The binder, a nanobody, covers a largely helical surface of the ribonuclease P protein component from Mycoplasmatota, where aromatic side chains lie among acidic residues and lysines.

Target sequence: MKRENSLKKITNFLELVKSKNKYYSNNYVIYAEKNRENKIKIGISVSKKLFAKAVIRNKIKREVRSFFDDFTDWSKSLNILIKINNVNYLTNSYYLAKKEEFFDTYKKVVQKFKTI

Starting nanobody: EVQLVESGGRLVRTGGSLRLSCAASGFTIDRYTIGWFRQAPGKEREVVAAIAVAIDPTWHADFVKGRFTISRDNAKNTVYLQMNSLKPEDTAVYYCAARYLGLSLRRESDADYWGQGTQVTVSS

A model of the two together, with the target as the first chain:
């Protein structure tokens, strides 16, 4: 995932969690809003309350970022926040199953924006 | 059985237009990045355009930008390549390719599945 596709400011995260455009799955809560940057921007939130150790939070972030590791900048103007919502995220499912769940969830959120 | 079936290739004059179709069976295209490659005689297969898994953004090679448009119809489980302003250099066998849960499809090695190809011939 390129740096230009990374959502970095905390104010953007706070705004996105208020979004009506969201979808829940077993491992994820995914929020979306339009932006004006002609880019998809992605932020990943891993709660300190659920995952006290920083090494674990960083491992989870690296795993989710790997879903986008061959990502290219495409003509969509969306801010996306991915929140990890399962304390068993690293232990309850293998990588491919979590990746499938992610893209199924992500698709449902972004379908609201496929028309313009 | 997983299949990709291309159709729509034919002989057309320079400046003409064609629409190619890639119909998928045995899987739904919504978890796949789908793309078009082409191979002219004596040349390596090269990527023309792709449409990404789940988020439907598109990418087009510079040599076709503004002339070709990839699109997806999930209800028909089909991907299209609209080809306008055709040139003799566009003469090739066009292949549909699919990649499971990968956002990019640029090289032959990125693809998990291939169609049989459809011949496009552009005459002077």
């Amino acid at each position: 995932m390129k740096r230009e596709n990374s959502l970095k400011k905390i104010t953007n995260f706070l705004e996105l969690v208020k979004s009506k455009n969201k979808y829940y799955s077993n491992n994820y809560v995914i929020y979306a809003e339009k932006n004006r940057e002609n880019k998809i921007k992605i932020g990943i939130s891993v709660s300190k309350k659920l995952f006290a150790k920083a090494v674990i939070r960083n491992k989870i972030k690296r795993e989710v970022r790997s879903f986008f590791d061959d990502f290219t900048d495409w003509s969509k103007s969306l801010n996306i926040l991915i929140k990890i919502n399962n304390v068993n995220y690293l232990t309850n499912s293998y990588y491919l199953a979590k990746k499938e769940e992610f893209f199924d969830t992500y698709k449902k959120v972004v379908q609201k924006f496929k028309t313009i | 059985e997983v299949q990709l079936v291309e159709s729509g290739g034919r002989l057309v004059r320079t400046g003409g237009s064609l629409r190619l179709s890639c119909a998928a069976s045995g899987f739904t295209i919504d978890r796949y990045t789908i793309g078009w490659f082409r191979q002219a005689p004596g040349k390596e297969r090269e990527v023309v355009a792709a449409i990404a898994v789940a988020i439907d953004p598109t990418w087009h090679a510079d040599f076709v930008k503004g002339r070709f448009t990839i699109s997806r119809d999930n209800a028909k489980n089909t991907v299209y390549l609209q080809m306008n302003s055709l040139k003799p250099e566009d003469t090739a066998v066009y292949y549909c390719a699919a990649r499971y849960l990968g956002l990019s499809l640029r090289r032959e090695s990125d693809a998990d599945y291939w169609g049989q190809g459809t011949q496009v011939t552009v005459s002077s």

All structures here are computed, and every effect on binding comes from a calculated score rather than an experiment. Numbering runs sequentially along each chain, not by an antibody scheme, and residues are the binder's unless marked as the target's. Each trial alters the working design, the best so far, and is compared with it.

## Trial 1

Problem: In CDR3, G102 has no steady contact, while L103 rests against target F68, F71 and F103. What do G102F and L103F do?

Solution: The variant ranks far worse and has no reliable pose. Two added rings may crowd this loop.

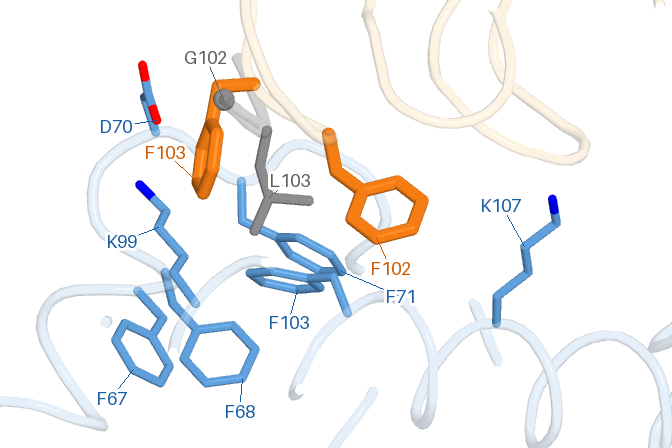
G102F and L103F, with old side chains gray, new ones orange and target residues, including F68, F71 and F103, blue. In every panel, a dashed line is a polar contact in that particular model; the text goes by what most predictions agree on, which may be fewer bonds.

## Trial 2

Problem: D30 in CDR1 forms a salt bridge with target K107, and T58 in CDR2 lacks a steady partner. How do D30E and T58L fare?

Solution: They are predicted to be very harmful. No dependable pose emerges, and since glutamate keeps the charge, the cause is unclear.

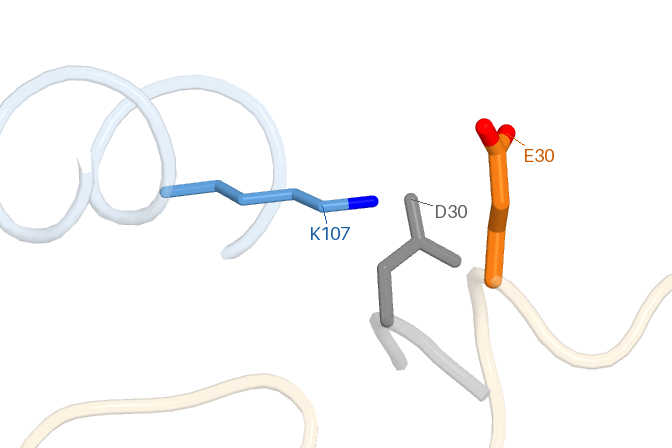
D30E beside target K107.

## Trial 3

Problem: I55 in CDR2 touches target Y106 and V110. L101 in CDR3 lies against target K99, E100 and F103, its backbone hydrogen-bonded to that lysine. What follows from I55Y and L101N?

Solution: The modelled interaction gets much weaker, and the binder cannot be confidently placed. Tyrosine may be too bulky, or asparagine too polar.

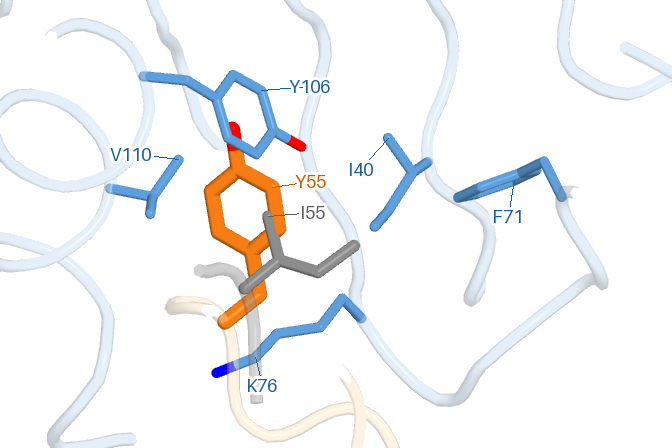
I55Y laid onto the earlier pose, near target Y106 and V110.

## Trial 4

Problem: In CDR2, A52 has no lasting contact and V53 meets target F103. What happens with A52Y and V53Y?

Solution: The result is far inferior by the score, with no trustworthy pose. Room for two tyrosines may be lacking.

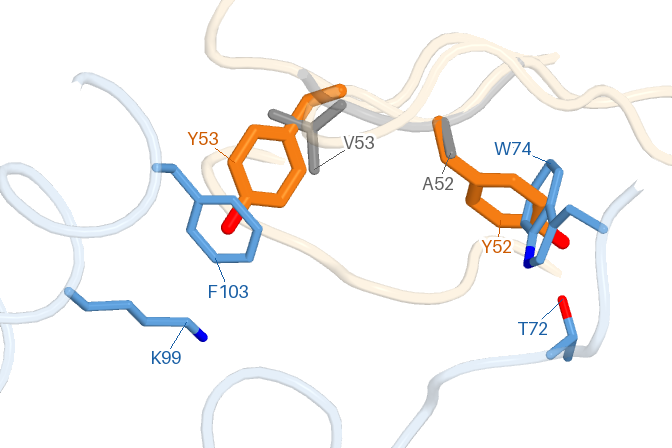
A52Y and V53Y laid onto the earlier pose, near target W74 and F103.

## Trial 5

Problem: In CDR2, A54 grazes target F103, Y106, K107 and V110, and P57 leans on target W74. How do A54F and P57S compare?

Solution: The variant ranks better and becomes the working design. F54 and I55 both pack against target F103, while S57 only brushes target D73, W74 and S75. Fuller burial of the target's phenylalanine plausibly outweighs R72 nearing the like-charged target K114, though neither replacement is tested alone.

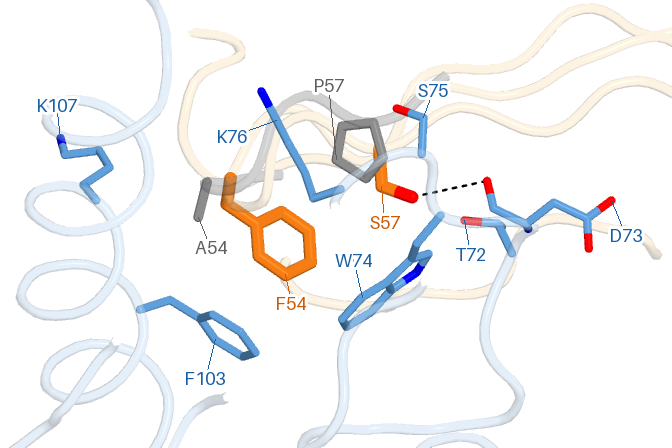
A54F and P57S with target W74, F103 and K107.

## Trial 6

Problem: E108 and S109 in CDR3 make no steady contact with the target. What comes of E108L and S109A?

Solution: The modelled interaction gets much stronger, and both replacements are carried forward. Neither new residue holds a contact, but the pose shifts, bringing T33, A50 and A52 onto target F71. R72 leaves target K114, D30 loses its salt bridge, and L103 leaves target F68. The effect seems indirect, perhaps through the shape of CDR3.

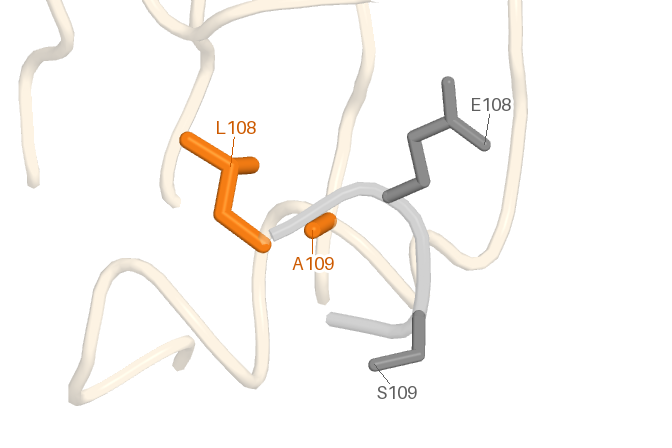
E108L and S109A, with the old binder laid onto the new pose and no target residue close enough to draw.

## Trial 7

Problem: In CDR2, F54 contacts target F103 and W59 contacts target F71. What do F54Y and W59Y do?

Solution: The pair ranks far worse. Y54 keeps its partner, but Y59 merely skims target T72, and the shifted pose takes T33, A50 and A52 off target F71. Tryptophan's broader ring may support that cluster.

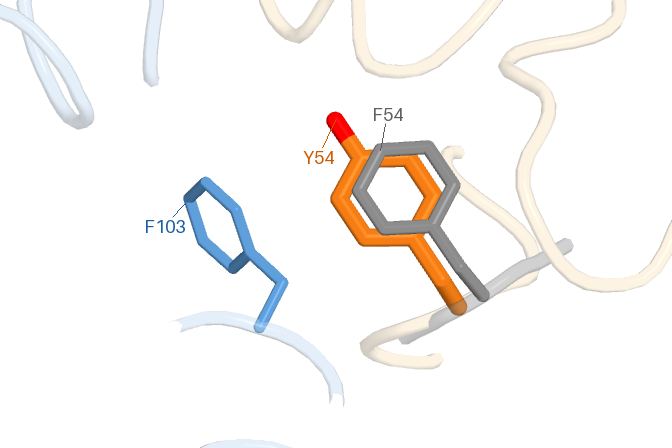
F54Y beside target F103.

## Trial 8

Problem: I51 in CDR2 grazes target F71. L105 in CDR3 holds target D70 through packing and a backbone hydrogen bond. How do I51W and L105N fare?

Solution: They are far inferior by the score. Neither new residue keeps a steady contact, and the binder moves, losing packing around target F71 and setting R31 near the like-charged target K107. Those losses probably contribute.

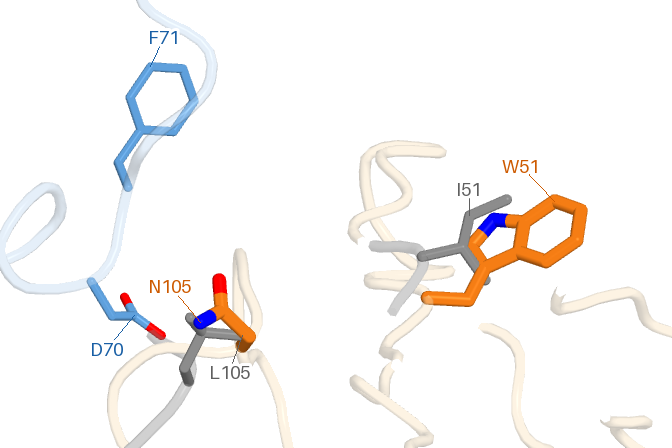
I51W and L105N with target D70 and F71.

## Trial 9

Problem: F54 touches target F103, and I55 spans target F71, F103 and V110. What results from F54A and I55L?

Solution: The modelled interaction weakens sharply. In a shifted pose, A54 meets target F103 and K107, while L55 meets target K107 and V110. Positions 33, 50 and 55 all lose target F71, a likely cost.

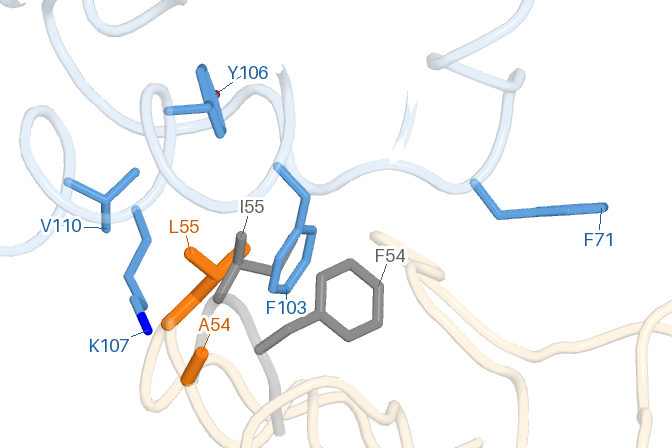
F54A and I55L with target F71, F103, K107 and V110.

## Trial 10

Problem: I55 lies against target F71, F103 and V110, whereas G102 only brushes target F71. What about I55W and G102V?

Solution: This variant ranks far worse. W55 reaches widely, touching target F71, L78, Y106 and F113 among others, and V102 grazes target D70. However, T33, A50 and A52 lose target F71, so the added bulk may displace the binder.

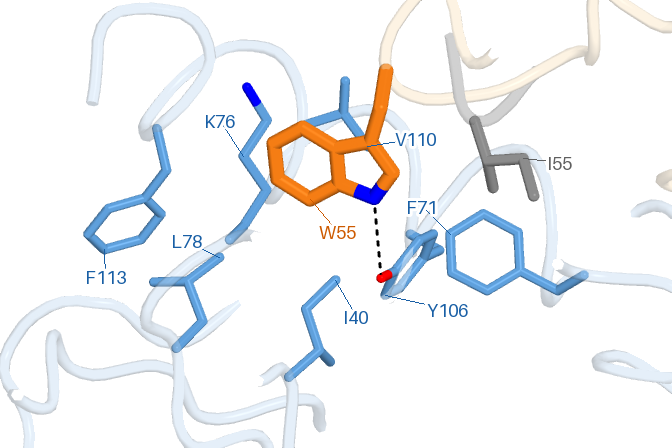
I55W near target F71, Y106 and F113, with the old binder laid onto the new pose.

## Trial 11

Problem: W59 covers target F71. L103 nestles among target F67, K99 and F103, with a backbone hydrogen bond to target D70. What follows from W59Y and L103R?

Solution: The pair is predicted to be very harmful, leaving no credible pose. Arginine may be repelled by target K99, although W59Y, shared with trial 7, could also be responsible.

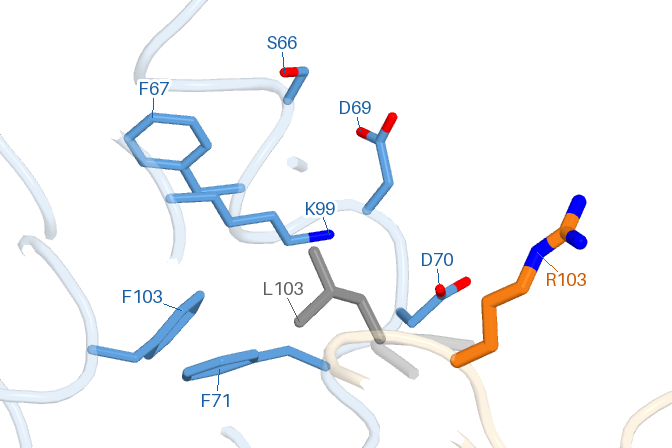
L103R among target F67, D70, K99 and F103.

## Trial 12

Problem: G102 skims target F71, and the L103 side chain touches target F67, K99 and F103. How do G102M and L103E compare?

Solution: The design ranks worse. M102 still scarcely reaches target F71. E103 keeps the backbone bond and forms a salt bridge with target K99, but loses target F103. Charge pairing may only partly repay the lost nonpolar packing.

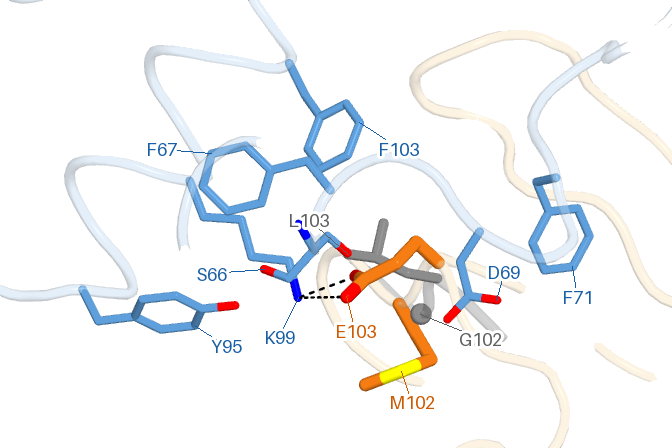
G102M and L103E with target F67, F71, K99 and F103.

## Trial 13

Problem: I55 meets target F71, F103 and V110, and L105 holds target D70. What do I55L and L105D do?

Solution: The modelled interaction becomes far weaker. L55 touches target Y106 instead, D105 has no steady partner, and T33, A52 and S57 lose target F71. Repulsion from target D70 or leucine's different branching could be the cause.

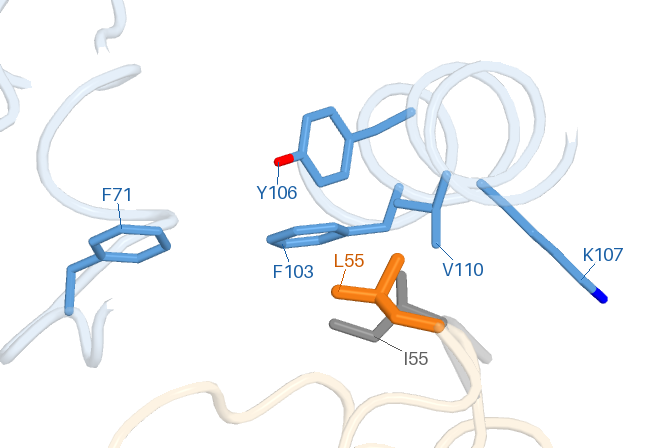
I55L with target F71, F103, Y106 and V110.

## Trial 14

Problem: L103 sits against target F67, K99 and F103, while neighbouring S104 grazes target D69, D70 and F71. What happens with L103G and S104R?

Solution: By the score, the variant is far inferior. The pose shifts, with R104 against target D70 and G103 making only faint contact. Removing leucine probably removes an anchor.

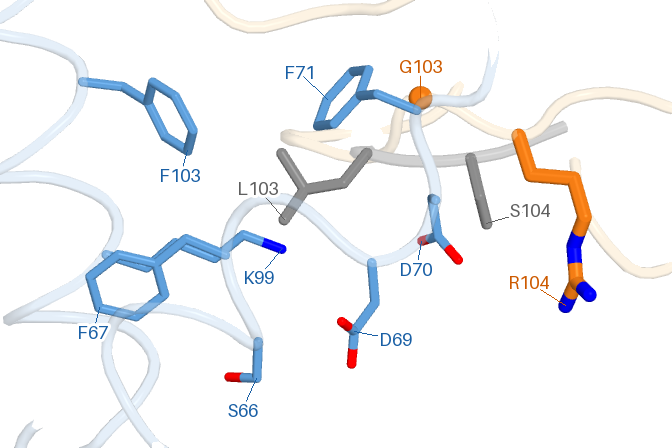
L103G and S104R with target F67, D70 and F71.

## Trial 15

Problem: Both I55 and L103 touch target F103, the former also reaching target F71 and V110, the latter target F67 and K99. How do I55T and L103G fare?

Solution: They rank far worse. The binder moves, T55 retains only target V110, G103 bonds to the backbone of target F67, and R31 loses target E100. The smaller residues likely bury too little nonpolar surface.

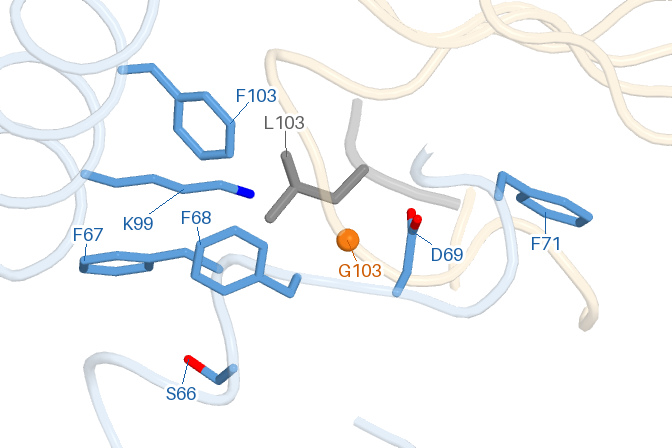
L103G near target F67, K99 and F103.

## Trial 16

Problem: In CDR3, L105 holds target D70 and D110 has no steady contact. What comes of L105V and D110R?

Solution: They are predicted to be harmless, ranking about the same, so the working design stays. V105 preserves the packing and backbone bond and adds target F71, while R110 finds no partner. A smaller aliphatic side chain apparently suffices at 105.

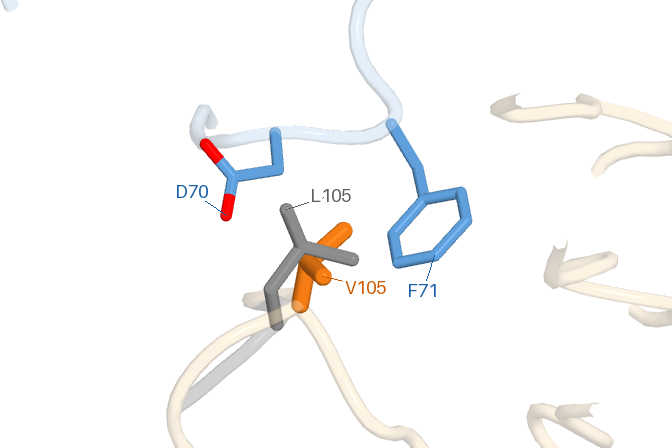
L105V beside target D70 and F71.

## Trial 17

Problem: L101 lies along target K99, E100 and F103, and L105 against target D70. What results from L101V and L105F?

Solution: The modelled interaction is much weaker, with no convincing pose. Valine may fall short of the helix, or phenylalanine may crowd the target's loop.

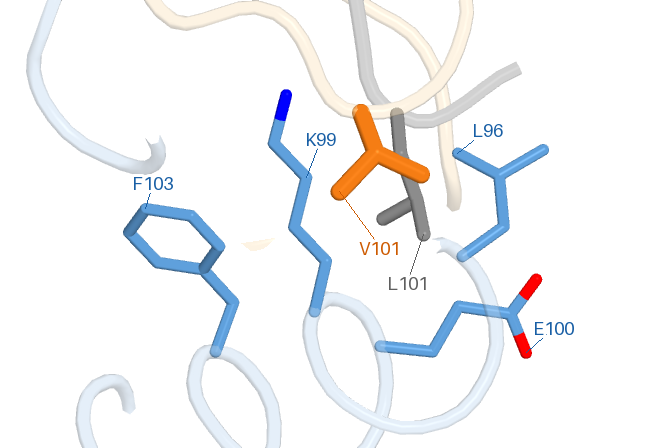
L101V with target K99, E100 and F103.

## Trial 18

Problem: F54 and I55 share target F103, and I55 also touches target F71 and V110. What about F54E and I55V?

Solution: The variant ranks far worse. E54 pairs with target K107 but nears the like-charged target D104, and V55 contacts target K107, V110 and K114. Y100 and L101 also lose packing. A salt bridge seems a poor exchange for covering the aromatic rings.

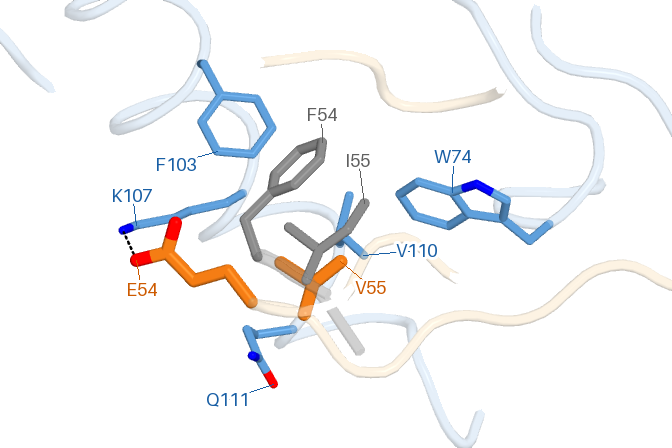
F54E and I55V near target F103, K107 and V110, with the old binder laid onto the new pose.

## Trial 19

Problem: Y100 in CDR3 rests on target L96 and E100, hydrogen-bonding to the latter, and L103 meets target F67, K99 and F103. What do Y100R and L103F do?

Solution: Together they are predicted to be very harmful. R100 forms a salt bridge with target E100, which R31 loses. The new phenylalanine contacts target F68, F71, W74 and F103, but the pose shifts and T33 leaves target F71. The new contacts may displace more useful ones.

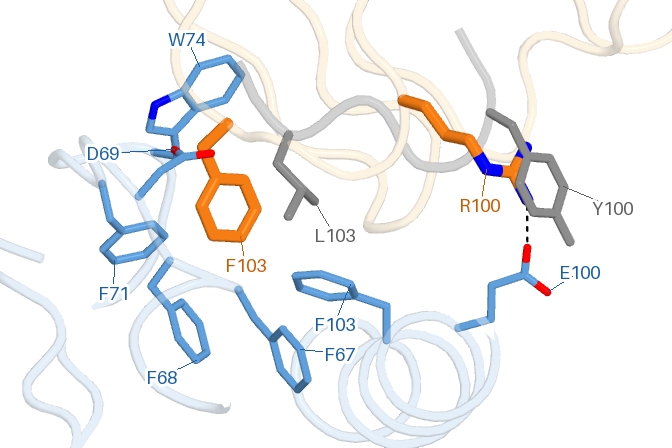
Y100R and L103F with target F68, F71, W74, E100 and F103.

## What the predictions favor

The best design comes from trial 6, carries A54F, P57S, E108L and S109A, and ranks far better than the start, with a confidently predicted interface.

Final sequence: EVQLVESGGRLVRTGGSLRLSCAASGFTIDRYTIGWFRQAPGKEREVVAAIAVFIDSTWHADFVKGRFTISRDNAKNTVYLQMNSLKPEDTAVYYCAARYLGLSLRRLADADYWGQGTQVTVSS

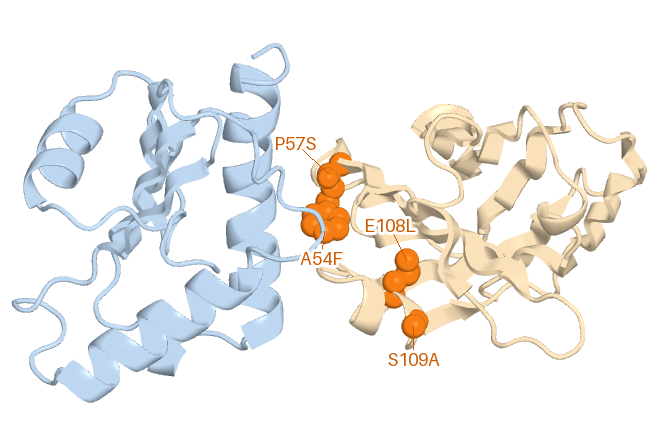
The final complex, with the target pale blue, the binder pale orange and side chains that differ from the start as orange spheres.

The predictions favor close, mostly nonpolar cover of two rings. Target F71 is enclosed by T33, A50, A52, I55, W59 and S57, which also bonds to its backbone. Target F103 is covered by aromatic F54 and aliphatic I55, L101 and L103. Around them, R31 pairs with target E100 and D104, Y100 hydrogen-bonds to target E100, and the backbone at 103 and 105 holds target D70. Leucine or valine suits 105, and the L108 and A109 pair is favored despite making no steady contact.

Because replacements come in pairs, individual preferences remain inferences. The predictions argue against extra bulk at 52, 53 and 102, exchanging I55 or W59, polar residues at 101 and 105, and charge, glycine or a ring at 103. Above all, they disfavor gaining contacts at the expense of the packing around target F71 and F103.